# A minibinder for a TLC domain-containing protein

The target was a TLC domain-containing protein from Microascaceae.

Target sequence: MLSPTTPFLLHAFVEPLAASSFILSPASQIPNPDRESALLSHLLGGALLHSSFTALIFFFRPLEQWDATGRCAALAFAFWHLWPCYRALVRLSLKETKGTDREKTLGGPISHLGVHGLFISLFVWSAMQ

Starting binder sequence: DDFDFDLSDDDDFARFVSDILDDLDEIAQLAQDGDIDNALRLFFDLMFDVQAAAFYGGDSGDGGSPAGIFANILLNY

Modelled complex:
Amino acid sequence: MLSPTTPFLLHAFVEPLAASSFILSPASQIPNPDRESALLSHLLGGALLHSSFTALIFFFRPLEQWDATGRCAALAFAFWHLWPCYRALVRLSLKETKGTDREKTLGGPISHLGVHGLFISLFVWSAMQ
Amino acid sequence: DDFDFDLSDDDDFARFVSDILDDLDEIAQLAQDGDIDNALRLFFDLMFDVQAAAFYGGDSGDGGSPAGIFANILLNY
């Protein structure tokens, strides 16, 4: 059943999976990473884990207490997902449809744009509740 | 159209996705009922199951099983 807290559960479920690639396999996310870009990849993975824990906290807030704080949090998480959309759009505009081997077989900027666009839509919907 | 994600034998893919959705619904119900401990247990169990599918069911062992394909999509940002 879809509730205003549901997008927070989805974020908390999906984003740690992405975080593991940034931390354990930066080459999955950054073609030909050098040392500095790999460190930034690790840092972003940590930020993804932080946002996932925060989302889980908001998911467990009682639905009866859905309020302006929850709506503002939803907008903040919608804003979070704007940035992967930006990355996907830049990559599409540069015609970077090839990347790591995983990107070539399982997705790429189009699938990333779809997933994060969906998150934006869901979090905006939650903010409107 | 790339048909590497050939849905002609998609019973396993559909089942894997359906199982994830069922678990997410159960997690939400447990949270709504105030059973935080069991909601968290199921949440982490589900997360570990999907992560395992991504690493064991990917290109190495299961050769692109539907579960491994779906899990690897979730690993991309």

All structures and changes in binding described here were predicted by computation, and none was measured.

## Helices 1 and 2 and the target's hydrophobic face

The binder was first modified through I27L/L46G, and its predicted affinity fell below that of the starting baseline. Binder I27, in helix 1, had rested against target L9 and F59, and binder L46, in helix 2, against target F13. The new design could not be placed reliably on the target. Glycine removes a hydrophobic side chain and tends to loosen a helix, which may have mattered, but the two replacements were not tested separately.

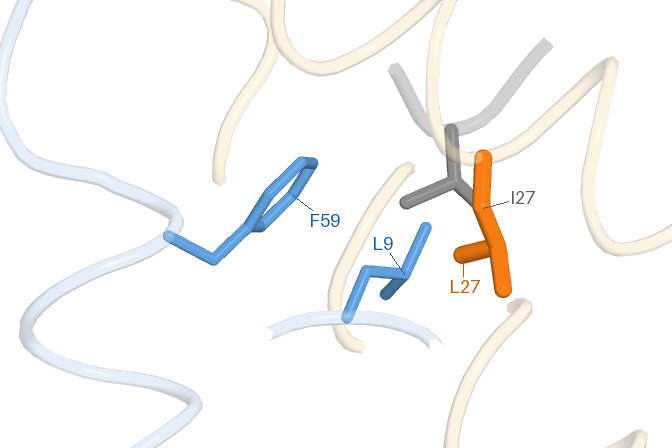
Binder I27L beside target L9 and F59, with the old side chain gray, the new one orange and target residues blue. Throughout, dashed lines are the polar contacts of just the one model drawn; the text follows the consensus of the predictions, so the two can differ.

Due to F43W, the modelled interaction was undermined. Binder F43, in helix 2, had lain among target L9, A12, F13 and L56, a nonpolar group well suited to a phenyl ring. With tryptophan, the binding geometry became uncertain. The larger indole may have been too bulky for this space.

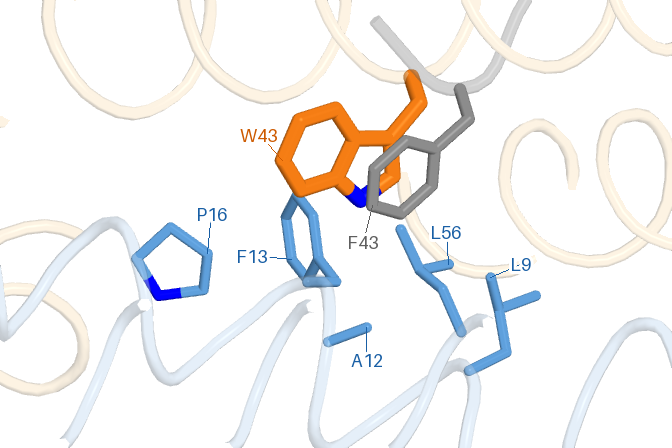
Binder F43W with target L9, A12, F13, P16 and L56.

For this binder, F43V/N72M was predicted to hinder binding. Valine probably could not span the surface that binder F43 had covered, from target L9 to L56. Binder N72, in helix 3, had only grazed target R102 and L106. No dependable complex emerged, and the contribution of the methionine remained unknown.

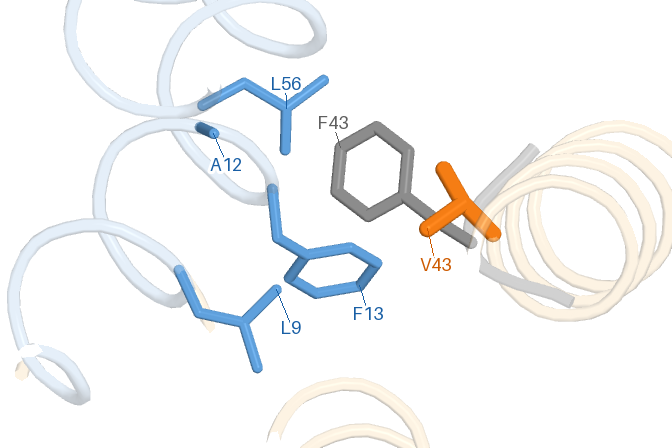
Binder F43V, laid onto the earlier design's pose, with target L9, A12, F13 and L56.

With A28E in place, predicted binding was stronger than for the baseline. Binder A28, in helix 1, had scarcely reached target F59. Glutamate lay against that ring and formed hydrogen bonds with target S3 and T6. It plausibly suited this edge of the hydrophobic face because its methylene groups could meet the ring while its carboxylate reached the hydroxyl-bearing residues beyond. This design became the baseline.

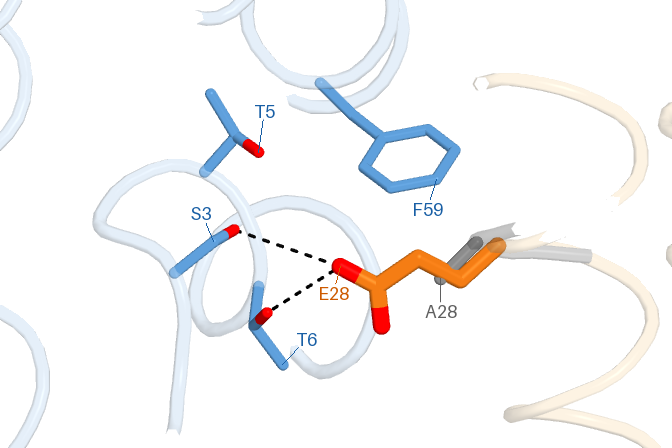
Binder A28E with target S3, T5, T6 and F59.

## The flanks of the interface and the C-terminus

When the binder took on A39M/L74F, the result was a large predicted loss of binding. Binder A39, in helix 2, had touched target F60. Binder L74, in helix 3, had leaned on target L17 and shared a backbone hydrogen bond with target A18. Both replacements added bulk where the chains already met, so crowding was possible at either site, although the model was too uncertain to show it.

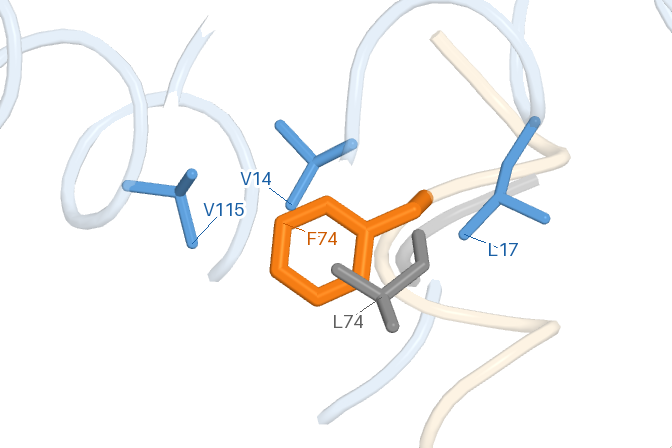
Binder L74F with target V14, L17 and V115.

Through L24M/Q51M/Y77T, the binder's computed affinity fell sharply. Binder L24, in helix 1, had contacted target L9 and F13, while Q51, in helix 2, had touched target L17 and hydrogen-bonded to S20. The binder's C-terminal Y77 had reached among target A18, F22, L48, P84 and H116, with hydrogen bonds to E15 and W80. Threonine was probably too short to do the same, but with several changes and no trustworthy structure, the loss could not be assigned to one.

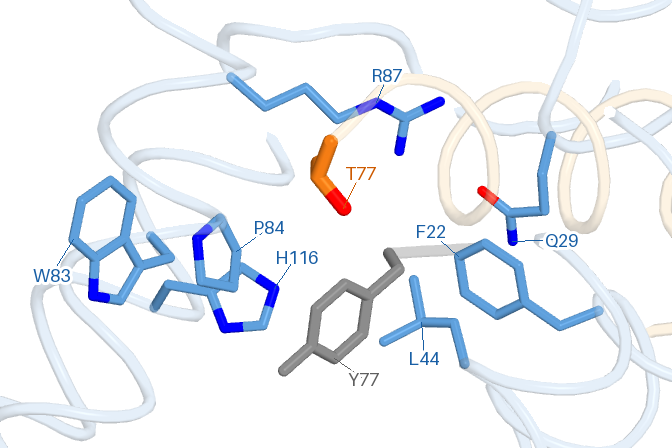
Binder Y77T, laid onto the earlier design's pose, with nearby target residues including F22, Q29, P84, R87 and H116.

Due to A31F/F55L, the predicted interaction was severely undermined. Binder A31, in helix 1, had fitted against target F59 and F60, whereas F55, in helix 2, had only brushed target S20. The new design found no convincing position. A phenyl ring may have been too large for the space an alanine had occupied, though an effect of F55L could not be excluded.

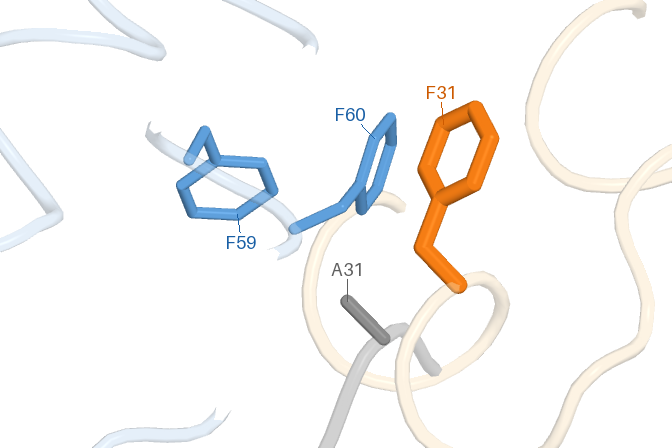
Binder A31F with target F59 and F60.

For this binder, Y77Q hindered binding in the prediction. Glutamine can form hydrogen bonds, but it lacks the ring that binder Y77 had set against target F22, L48 and P84. The placement of the design became doubtful, suggesting that in this sequence glutamine alone did not make up for the tyrosine's contacts.

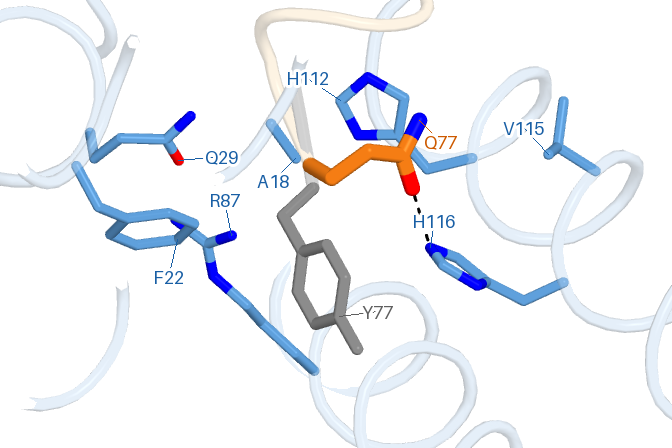
Binder Y77Q with nearby target residues including A18, F22, Q29, R87 and H116.

## Around target F13 and E15

With F43G in place, modelled binding was far weaker than for the baseline, and no arrangement of the complex was credible. Glycine left the binder no side chain here to offer target L9, A12, F13 and L56, and it may also have destabilized helix 2. Together with the tryptophan result, this pointed to a site sensitive to both too much and too little volume.

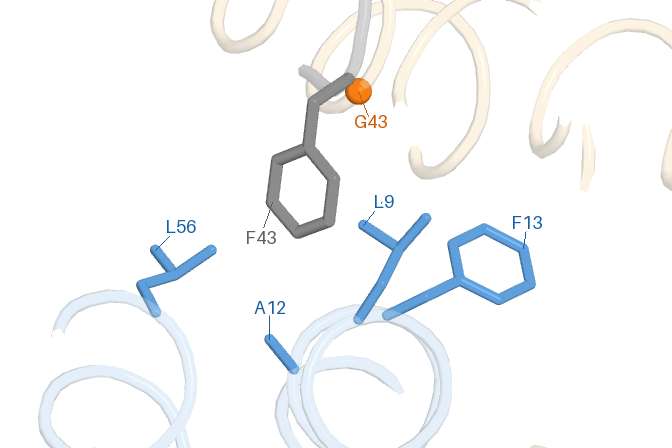
Binder F43G with target L9, A12, F13 and L56.

When the binder took on M47L, the result was a predicted improvement in binding. Binder M47, one helical turn beyond F43, had touched target P16. Leucine kept that contact and also met target F13 and L17. Its branched, less flexible side chain probably covered this nonpolar patch better than the slender methionine. The replacement joined A28E in the baseline.

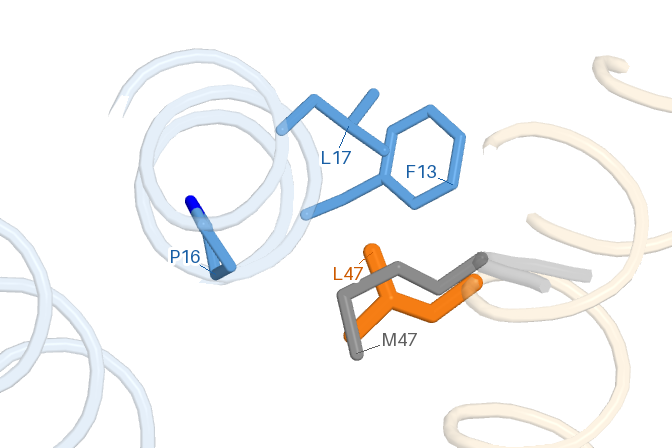
Binder M47L with target F13, P16 and L17.

The binder was next modified through L24E, and its predicted affinity dropped steeply. Binder L24 had nestled against target L9 and F13, and with glutamate the complex could not be modelled with confidence. Burying a carboxylate against nonpolar side chains is costly, which was the likely cause. The same residue at binder position 28 had found hydrogen-bonding partners that this patch apparently lacked.

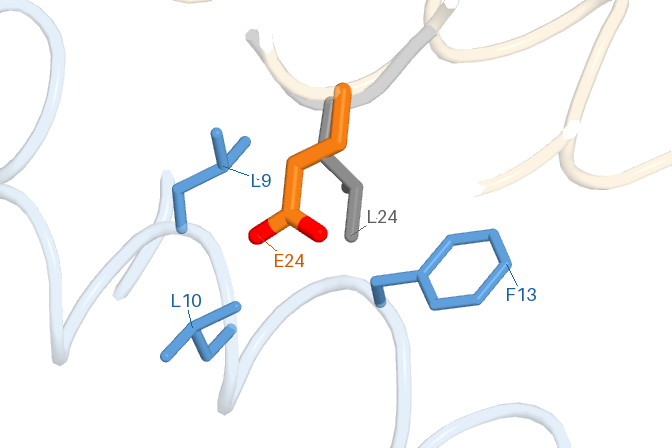
Binder L24E with target L9, L10 and F13.

Due to Y77F, the computed interaction was weakened. The binder's ring still lay against target F22, L48 and P84, but the hydrogen bonds to target E15 and W80 disappeared, as did contact with A18 and H116. Since only a hydroxyl had been removed, the site appeared to reward a polar tip as well as nonpolar contact.

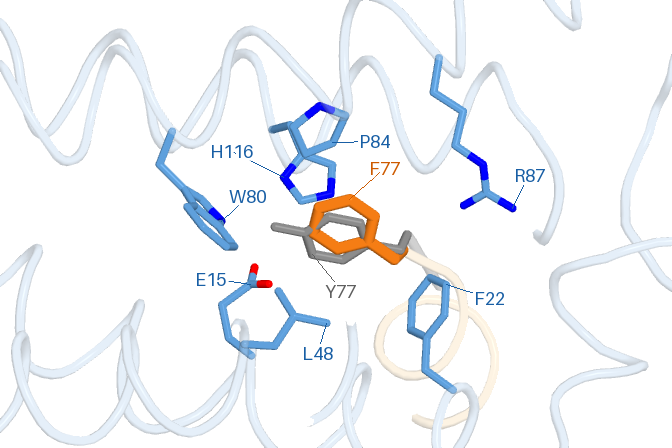
Binder Y77F with nearby target residues including E15, F22, L48, W80 and P84.

## The patch at target F59 and F60

For this binder, I36W/A39F/L40W was predicted to hinder binding severely. Binder I36, A39 and L40, all in helix 2, had gathered around target F60, and their replacement left the binding mode unresolved. Large aromatic residues on neighboring turns may have crowded the target or one another, but none could be blamed individually.

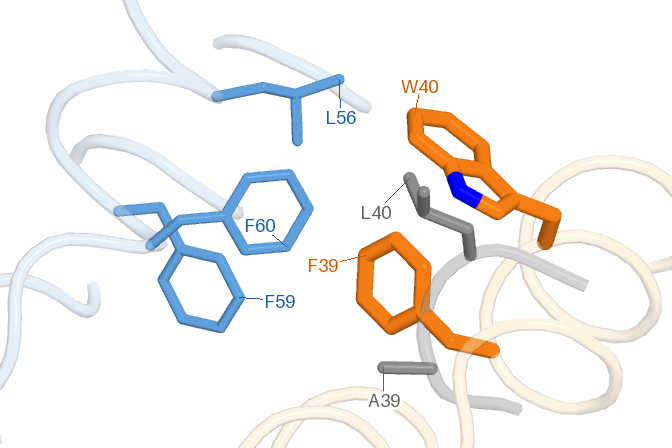
Binder A39F and L40W with target L56, F59 and F60.

With I27W/N76K in place, expected binding was much weaker than for the baseline. Binder I27 had fitted against target L9 and F59, and N76, in the C-terminal loop, against target H112. Tryptophan may have overfilled the first site, and lysine may have been unwelcome near target R87 at the second. Without a reliable structure, both explanations remained conjecture.

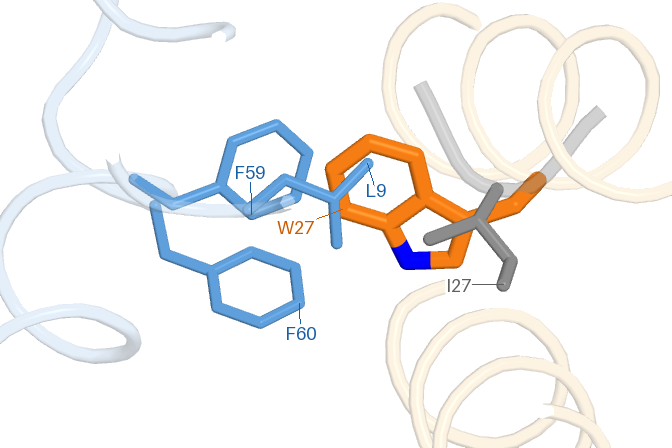
Binder I27W, laid onto the earlier design's pose, with target L9, F59 and F60.

When the binder took on E28A/L40Y, the result was a heavy loss of predicted binding, and its position on the target became uncertain. Returning to alanine removed the carboxylate that had bonded to target S3 and T6, undoing an earlier gain. Tyrosine also put a larger, more polar residue beside target F60. That may have deepened the loss, although L40Y was never tested alone.

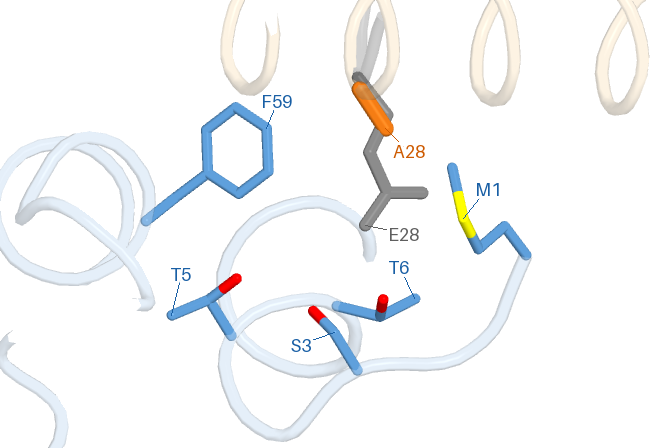
Binder E28A with target M1, S3, T5, T6 and F59.

## Helix 2 and the loops

Through Q51L/G64D/Y77Q, the binder's predicted affinity rose. Binder L51 kept the contact with target L17 but gave up the hydrogen bond to S20, against which binder F55 now settled. In a binder loop, G64 had made no lasting contact, whereas aspartate lay against the oppositely charged target R102. Binder Q77 hydrogen-bonded to target E15 and H116, made a backbone-mediated bond with R87, and touched A18, F22 and L48.

Y77Q alone had lowered predicted binding in an earlier baseline, so its value here was unclear. The other replacements may have outweighed its cost or helped it find a place. All three were carried forward.

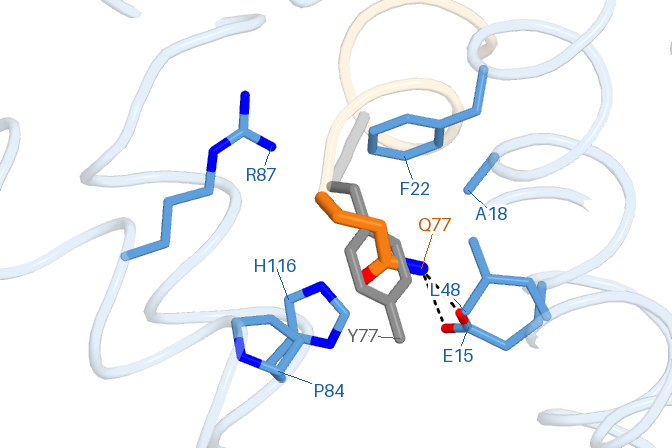
Binder Y77Q with nearby target residues including E15, A18, F22, L48, R87 and H116.

Due to V50T/G58R, both in helix 2, the modelled interaction was reinforced. Threonine, similar in shape to valine, preserved the contacts with target F13 and L17. Binder G58 had had no steady partner, while arginine reached target S25 with a hydrogen bond. Helix 3 also adjusted: binder N72 and L74 gained backbone hydrogen bonds with target H112 and A18, respectively, while binder L74 and L75 lost some contacts. The arginine offered a plausible explanation, but its effect was not isolated, and both replacements entered the baseline.

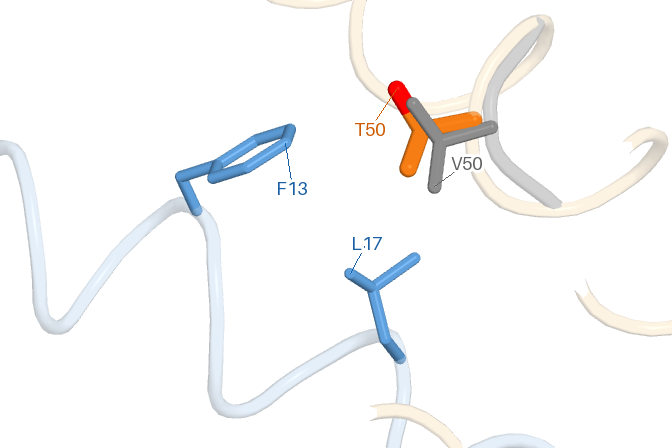
Binder V50T with target F13 and L17.

For this binder, F43I was predicted to hinder binding. Isoleucine retained target L9 and touched F60, but lost A12, F13 and L56. Farther away, binder N76 lost a backbone hydrogen bond with target H112. Hydrophobicity alone seemed insufficient at position 43, where the reach and flat shape of phenylalanine probably mattered. The baseline was kept.

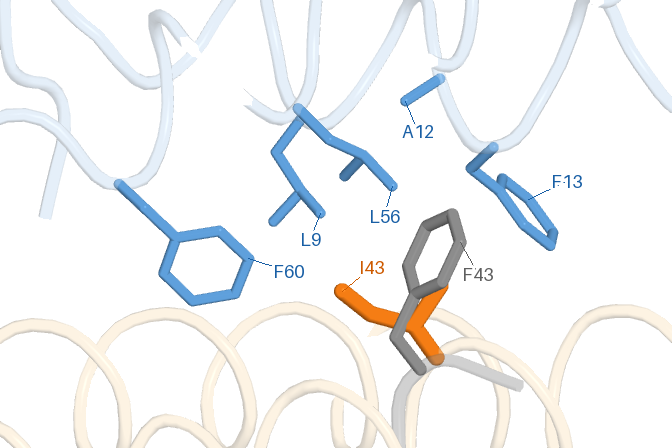
Binder F43I with target L9, A12, F13, L56 and F60.

## The complete interface

The best design carried A28E/M47L/V50T/Q51L/G58R/G64D/Y77Q. It was predicted to bind far better than the starting design, and its interface was modelled with confidence.

Final binder sequence: DDFDFDLSDDDDFARFVSDILDDLDEIEQLAQDGDIDNALRLFFDLLFDTLAAAFYGRDSGDGDSPAGIFANILLNQ

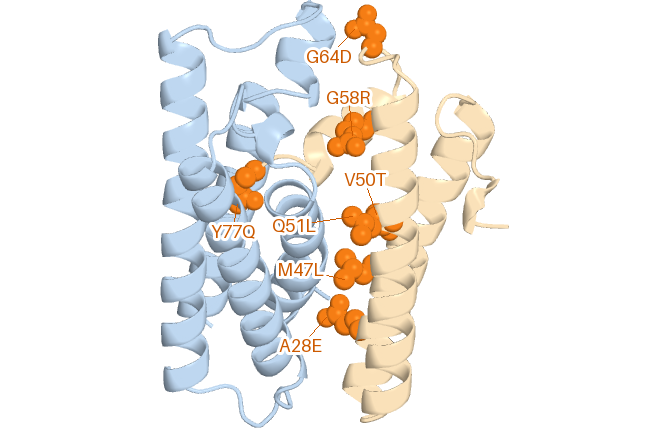
The final complex, with the target pale blue, the binder pale orange and the side chains that differ from the start shown as orange spheres.

The predictions favored a closely fitted nonpolar surface against target L9, F13, P16, L17, F59 and F60. At its center, binder position 43 did best with phenylalanine, and position 47 did better with leucine than methionine. Aliphatic side chains at binder positions 24, 27, 36, 40 and 46, with alanines at 31 and 39, surrounded them, although most of these were probed only in combinations. Binder T50 and L51 extended the surface over target L17.

At the edges, the predictions favored polar side chains within reach of a partner, most clearly binder E28 beside target S3 and T6. Binder R58 and D64, hydrogen-bonded in the final model to target S25 and T100, were supported only as parts of combined replacements, and D64 also lay near the like charge of target E103. Helix 3 and the C-terminal loop added backbone hydrogen bonds with target A18, S21, Q29 and H112. Binder position 77 appeared to need both contact with target F22, L48 and P84 and a hydrogen bond to E15, which tyrosine supplied and glutamine provided only in the later designs.

The predictions argued against a negative charge at binder position 24, a larger or smaller residue at 43, a purely nonpolar ring at 77 and, more tentatively, added aromatic bulk against target F59 and F60.